The surface in play here is the exposed edge of a β-sheet, together with the helices that run alongside it, on a bacteriophage HK97-gp10 tail component from Bacillota. A 63-residue minibinder, built from three strands and a helix, covers it. Its third strand pairs with the target's sheet through backbone hydrogen bonds, while the other two lie against the target's helices. Every structure and binding effect described here comes from a prediction model, so treat them as plausible estimates rather than measurements.

The target sequence: MELININDLAAALAEELQNYSANAADEIKKAVDIVADEVNQEIKNHITFKQRPGGKYVKAFRLKTSYESKFDKRKTWYVADGQHRLTHLLENGHALCQGGRAGAFPHIKYGEELAQERMEELAREAIEDANRR

The starting binder: MDDVVQRIYFFATKADDDDDDDTYNAVVFRLTVDLSEGFLEMRAKVFPNVSRETLSRILRALR

Predicted structure:
């Protein structure tokens, strides 16, 4: 997808706006960190299925910063240690060998819903605060 | 079908200025879920003080 060359557009504006937008951008990047932590907790709170002894699936939940720049931040929640192979089976259920299906245990979906809601709330607050302060 | 879902959320608010200039602060939030690989990715990109025309171009580019 072409971004209509936002960088070309912003060349002159970027210099003028750096102080203002740096504060707003910092707050948005903090919001990504906050939401990522909340997503991890929300997913854990929706673990209703019985795990194997040892509880390896939940113990494999990780967060990492996949990319960060002045105006762009990306955080990834992921299931490590080979446990990621369970995620779609748990989330959606799966077919049994004899027919029928194992039940679904949604947990990722609640993290996704929280991320949408919280990011909008925190992003709006960050931008409105930058405008008032 | 792929287990990959992307949702793109666009948030813009009018920037505070002294005139009737229409400039906006925009945030593009991209949420990617890949159940087969077991991840959820949260990305925010900030576009500070963009014109209404630029805002429209960003929205078109997100299609």
């Amino acid at each position: 997808m072409e971004l209509i060359n936002i960088n070309d557009l912003a060349a002159a504006l970027a210099e003028e706006l750096q102080n203002y937008s740096a504060n707003a951008a910092d707050e948005i990047k903090k919001a990504v960190d906050i939401v990522a932590d909340e997503v991890n907790q929300e997913i854990k709170n929706h673990i209703t299925f019985k795990q194997r002894p040892g509880g390896k699936y939940v113990k494999a939940f990780r967060l990492k910063t996949s990319y960060e720049s002045k105006f762009d931040k990306r955080k990834t929640w992921y299931v490590a240690d080979g446990q990621h192979r369970l995620t779609h089976l748990l989330e959606n259920g799966h077919a049994l060998c004899q027919g029928g299906r194992a039940g679904a245990f949604p947990h990722i979906k609640y993290g996704e819903e929280l991320a949408q809601e919280r990011m909008e709330e925190l992003a709006r607050e960050a931008i409105e605060d930058a405008n008032r302060r | 079908m792929d287990d990959v879902v992307q949702r793109i959320y666009f948030f813009a608010t009018k920037a505070d200025d002294d005139d009737d200039d229409d400039t906006y602060n925009a945030v593009v939030f991209r949420l990617t879920v890949d159940l087969s690989e077991g991840f959820l990715e949260m990305r925010a990109k900030v576009f500070p003080n963009v014109s209404r025309e630029t805002l429209s171009r960003i929205l078109r580019a997100l299609r």

Each mutant is compared with the parent, meaning the best design so far. Substitutions always refer to the binder.

The first mutant combines L35D and V46L. Leu35, in the loop before the third strand, rests against the target's His88, Glu91 and Ile108. Val46, far along that strand, touches the target's Ala25, Ile28 and Phe71. Predicted binding is about the same, so the parent stays. Asp35 trades nonpolar contact for hydrogen bonds to the target's His88 and Asn92, while Leu46 reaches Ala24 in place of Ile28. These may be even trades, or one substitution may offset the other.

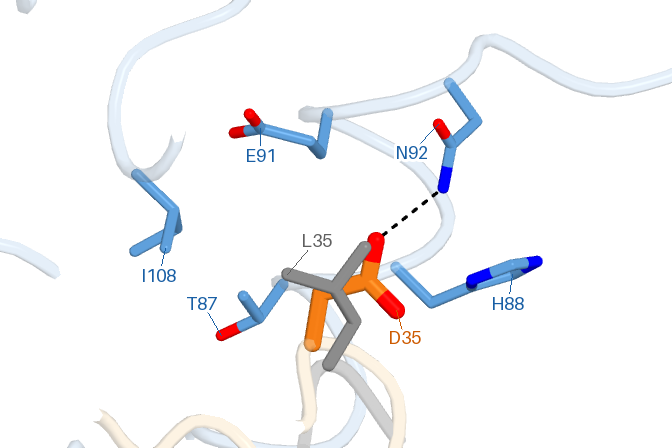
L35D near His88, Glu91, Asn92 and Ile108, with the old side chain in gray, the new one in orange and target residues in blue. Dashes in these pictures mark polar contacts in a single prediction; some don't hold up in repeat predictions, and the text doesn't count them.

Next comes F39L, on the third strand, where Phe39 lies across the target's Thr76 and Tyr78. Predicted binding is much weaker, and the mutant is dropped. The model no longer places the binder with any confidence. Leucine is still hydrophobic, so the likely loss is the broad, flat ring, which suits a sheet surface and an aromatic neighbor.

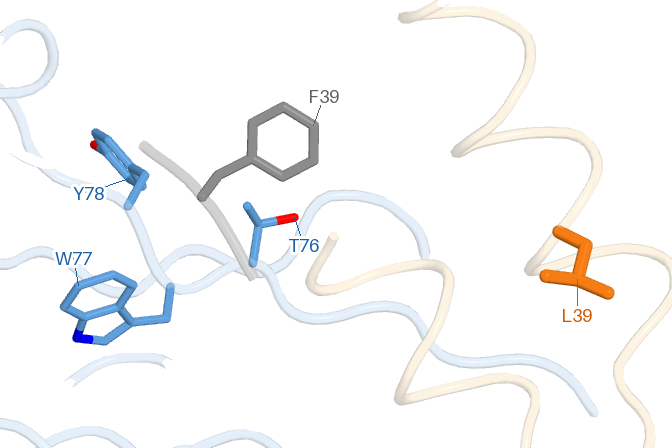
F39L laid onto the parent's pose, beside the target's Thr76, Trp77 and Tyr78.

L40M, R57M and L62F arrive together. Leu40 points into the space lined by the target's Val39, Trp77 and Glu112, while Arg57 and Leu62, on the binder's helix, have no lasting contact with the target. Predicted binding is essentially unchanged, and none is kept. Met40 retains leucine's partners and adds Gly111, Met57 grazes the target's Leu9, and Phe62 stays clear. The pose shifts, and the binder's Tyr9 loses its hydrogen bond to Gln116. Methionine seems a workable hydrophobic stand-in at position 40.

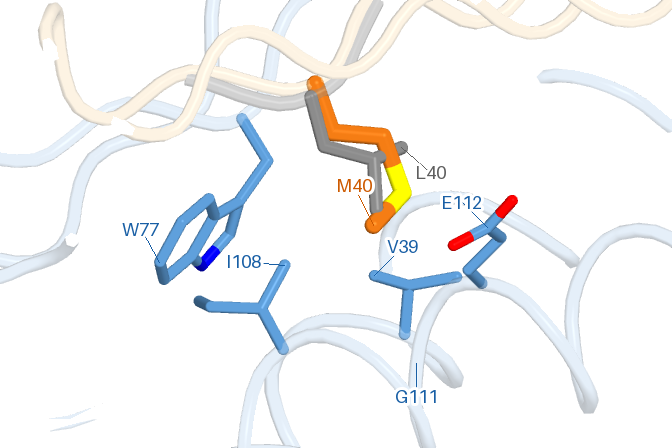
L40M among the target's Val39, Trp77, Gly111 and Glu112.

Another mutant carries F11Q, F39L and I58T. Phe11, on the first strand, covers the target's Ala123, Arg124 and Ile127. Phe39 sits on Thr76 and Tyr78, and Ile58 is a helix residue with no regular target partner. The modelled interaction gets far weaker, and the set is discarded. No reliable complex emerges. F39L did this alone, so we learn little about the other two.

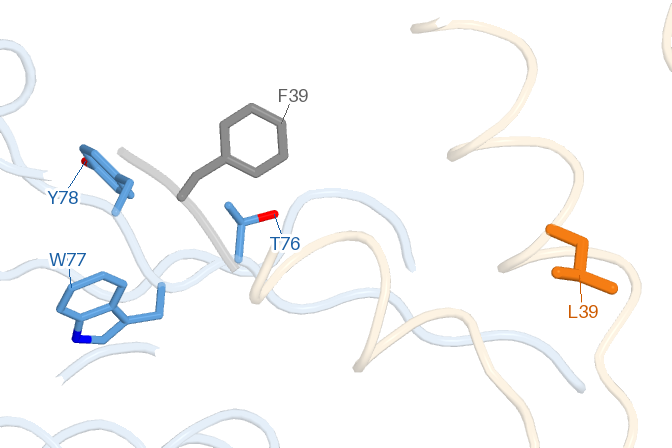
F39L overlaid on the parent's pose, with the target's Thr76, Trp77 and Tyr78.

A61E changes an alanine near the end of the binder's helix that makes no consistent contact with the target. The predicted effect is strongly negative, so Ala61 stays. The binder's placement becomes uncertain, which the contacts don't explain. Perhaps a larger, charged side chain disturbs the binder's own fold.

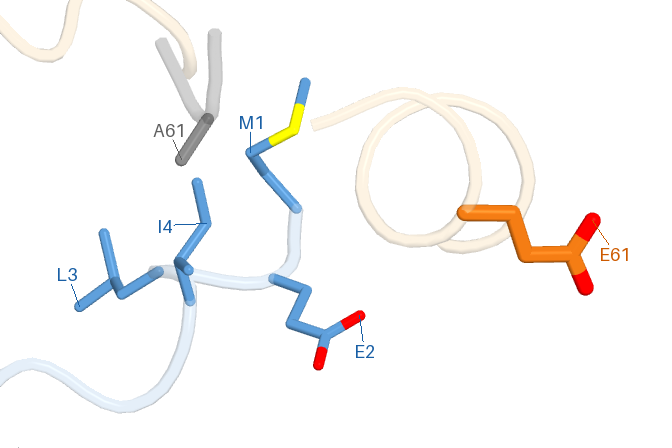
A61E laid onto the parent's pose, with the target's Met1, Glu2, Leu3 and Ile4.

With E41S we return to the third strand, where Glu41 leans on the target's Arg74 and forms a salt bridge with it. Predicted binding is improved, and this mutant becomes the parent. Ser41 hydrogen-bonds to the target's Thr76, and the neighboring Leu40 now touches Gly111. Exposed salt bridges often contribute little, and a short hydroxyl side chain may let the paired strands settle together more comfortably.

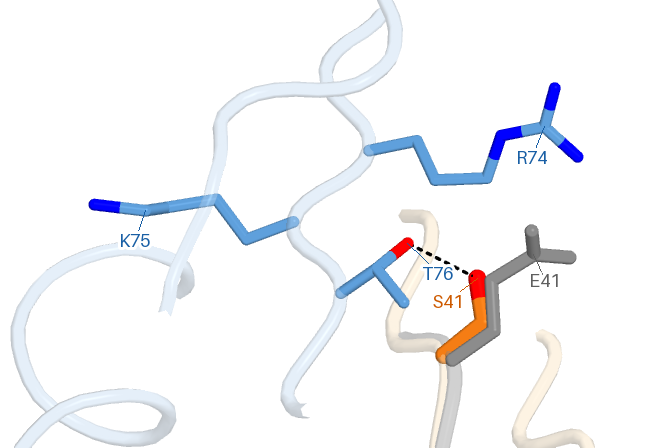
E41S across from the target's Arg74, Lys75 and Thr76.

F29R is then paired with L40A. Phe29, on the second strand, contacts the target's Met119, and Leu40 sits among Val39, Trp77, Gly111 and Glu112. Predicted binding drops sharply, and both are left behind. The model finds no convincing arrangement. Putting a charge against methionine could be costly, as could emptying the space leucine filled, but this mutant cannot separate the two.

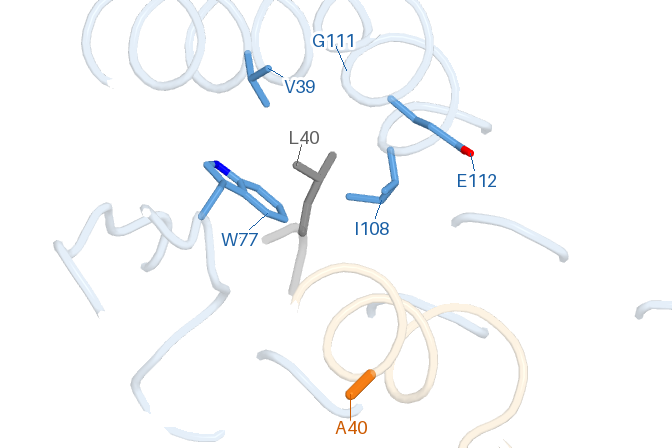
L40A superimposed on the parent's pose, amid the target's Val39, Trp77, Gly111 and Glu112.

F29A, on its own, cuts the ring that touches the target's Met119 back to a methyl group. This is predicted to weaken binding severely, and the parent stands. Again the binder cannot be placed reliably. Alanine is probably too small to cover the methionine, and it may also support the binder's strand poorly.

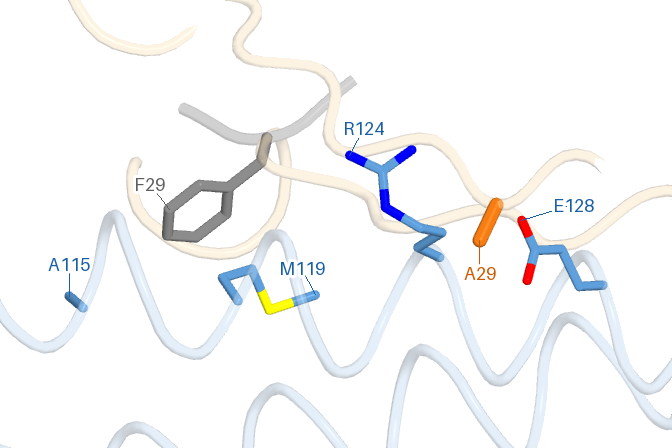
F29A laid onto the parent's pose, near the target's Ala115 and Met119.

The next mutant has D16T, F29V and R43E. Asp16 is a loop residue without a steady target partner, and Phe29 meets Met119. Arg43, on the third strand, forms a salt bridge with the target's Asp72 while lying against Arg74. Predicted binding is stronger, and all three pass into the new parent.

Thr16 remains out of contact. Val29 still reaches Met119, so this position does not need a ring, and a branched hydrophobe that favors strands appears to be enough. Glu43 forms a salt bridge with Arg74, the partner Glu41 used to have, though it now sits near the like-charged Asp72. Elsewhere, the binder's Thr13 gains a hydrogen bond to Asn131, and Leu40 loses its packing with Trp77. The charge reversal is a plausible contributor, but no single substitution can take the credit.

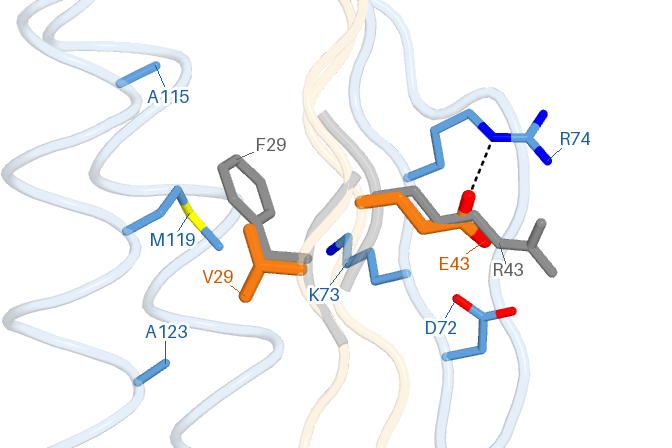
R43E and F29V, with the target's Asp72, Arg74, Ala115 and Met119.

L31I and V46L both swap one aliphatic side chain for another. Leu31, on the second strand, touches the target's Ala115 and Gln116, and Val46 touches Ala25, Ile28 and Phe71. The modelled interaction gets stronger, making this the parent. Ile31 keeps its contacts and adds Met119, which the binder's Met42 now reaches too. Leu46 again exchanges Ile28 for Ala24. Closer packing around Met119 may explain the gain, especially as V46L brought no net benefit alongside L35D, but neither substitution is tested alone.

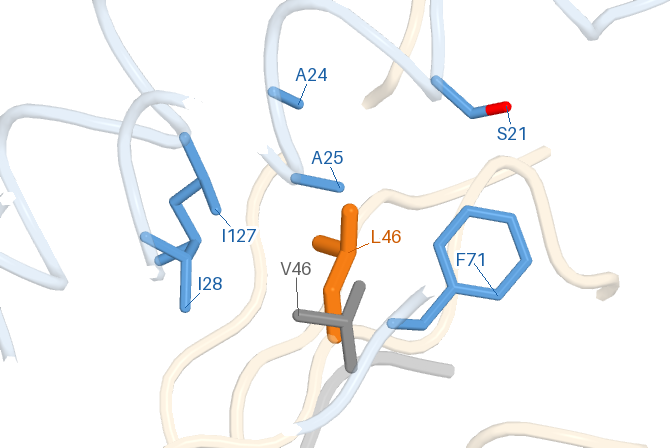
V46L among the target's Ala24, Ala25, Ile28 and Phe71.

S36R lengthens a loop residue that only brushes the target's His84 and His88. Predicted binding is effectively unchanged, so serine stays. Arg36 lies against His88 and hydrogen-bonds to it, and the binder's Leu35 gains a backbone hydrogen bond to the same residue. At this edge of the site, the new contacts may only just repay the cost of ordering a long, flexible side chain.

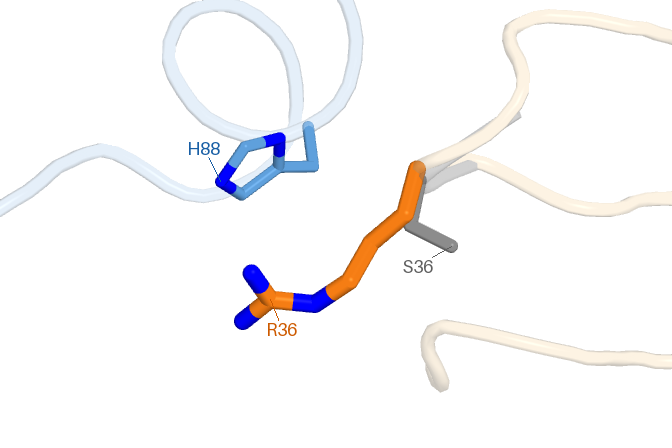
S36R beside the target's His88.

V33R alters the second strand where Val33 rests on the target's Glu112. The predicted effect is neutral, and it is not adopted. Arg33 forms a salt bridge with Glu112 and touches Ile108. However, the binder's Arg7 loses its own bridge to Glu112, Met1 leaves Ile108, and Tyr9 loses its hydrogen bond to Gln116. The arginine seems mostly to take over partners that were already engaged.

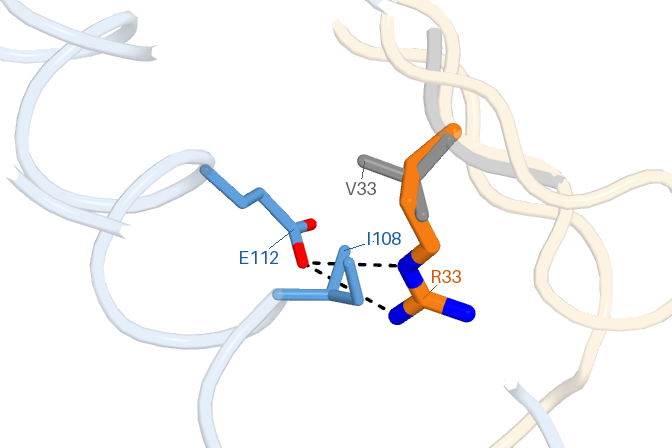
V33R next to the target's Ile108 and Glu112.

V27M, I31Y and L40R change residues that all face the target. Val27 touches Ile28 and Ile127, Ile31 touches Ala115, Gln116 and Met119, and Leu40 touches Val39, Gly111 and Glu112. Predicted binding is greatly reduced, and the parent is retained. No trustworthy pose remains. Each new side chain is larger, so crowding is a likely cause, and Arg40 would also bring a charge into a largely nonpolar space. Which matters most is unresolved.

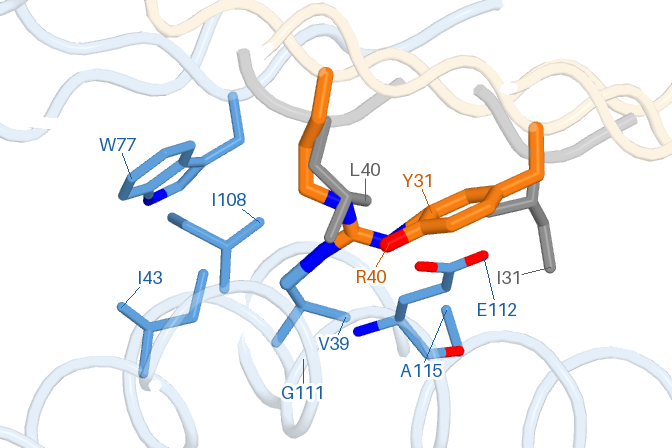
L40R and I31Y overlaid on the parent's pose, with the target's Val39, Trp77, Glu112 and Ala115.

D3N is combined with V33R and S36R. Asp3 skims the target's His88 and Asn92, Val33 contacts Glu112, and Ser36 skims His84 and His88. The modelled interaction is about as strong as before, so nothing carries forward. Asn3 is as peripheral as the aspartate was, and both arginines repeat their earlier contacts. Meanwhile the binder's Met1 lets go of Glu91, Asn92 and Ile108, which may cancel any gain.

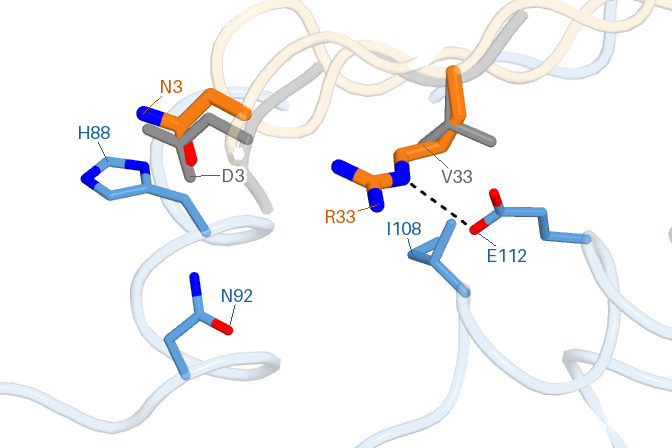
V33R and D3N, with the target's His88, Asn92, Ile108 and Glu112.

K45Y replaces a third-strand lysine that lies against the target's Asp72. Predicted binding holds about level, and Lys45 remains. Tyr45 contacts the same aspartate, while the binder's Ile31 slips away from Met119. The lysine had no salt bridge to lose, which may be why its charge seems dispensable.

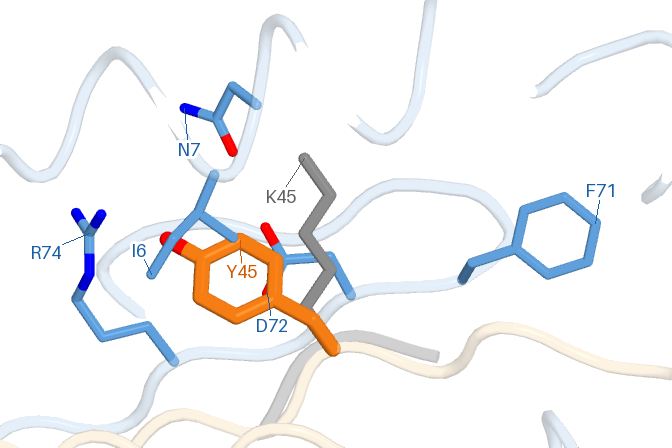
K45Y near the target's Phe71, Asp72 and Arg74.

K14Q, E37K and E53D are spread across the binder. Lys14 hydrogen-bonds to the target's Asn131 through the backbone, Glu37 grazes His84 from a loop, and Glu53 sits on the helix without a stable target contact. Predicted binding shows no real change, and the parent is kept. Gln14 preserves the backbone bond, Lys37 still only grazes His84, and Asp53 stays out of contact. Presumably these side chains contribute little to the interface.

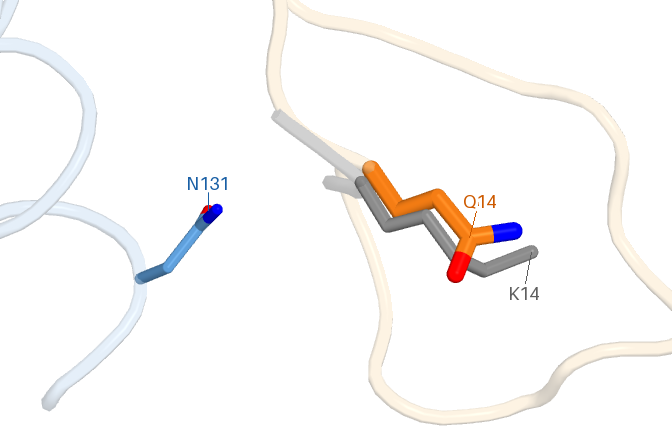
K14Q beside the target's Asn131.

The best design overall is therefore the parent that emerged with L31I and V46L, which also carries D16T, F29V, E41S and R43E. Its predicted binding is far stronger than the starting binder's, and its interface is modelled with confidence.

The final binder: MDDVVQRIYFFATKATDDDDDDTYNAVVVRITVDLSEGFLSMEAKLFPNVSRETLSRILRALR

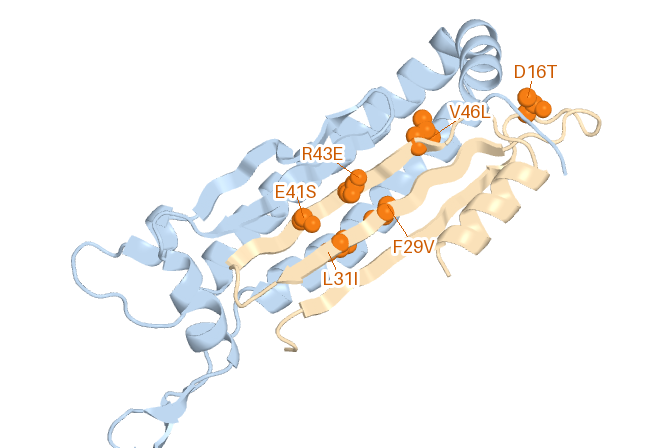
The whole final complex, with the target in pale blue, the binder in pale orange and side chains that differ from the start as orange spheres.

For this target, the predictions favor a binder whose strand, from position 38 to 46, pairs with the target's backbone between Phe71 and Val79. On one face of that strand, they favor an aromatic ring at 39 over Thr76 and Tyr78, and serine at 41 beside Thr76. Glutamate at 43 for Arg74 also fits, though it was only tested in combination. On the other face, the best design uses medium-sized hydrophobes: leucine at 40, where methionine also appears acceptable, methionine at 42 and leucine at 46.

Against the target's helices, the predictions favor compact, branched hydrophobes at binder positions 27, 29 and 31, covering Ile28, Ala115, Met119 and Ile127. The binder's Phe11 extends that cover, and Arg7, Tyr9, Thr13 and Asn25 supply polar contacts around it.

The changes to avoid are leucine at 39, alanine at 29 and glutamate at 61. Arginine at 29 or 40, alanine at 40 and bulkier residues at 27 and 31 are also suspect, though they were seen only in combinations. Extra polar contacts around the target's His88 and Glu112 bring no net predicted gain.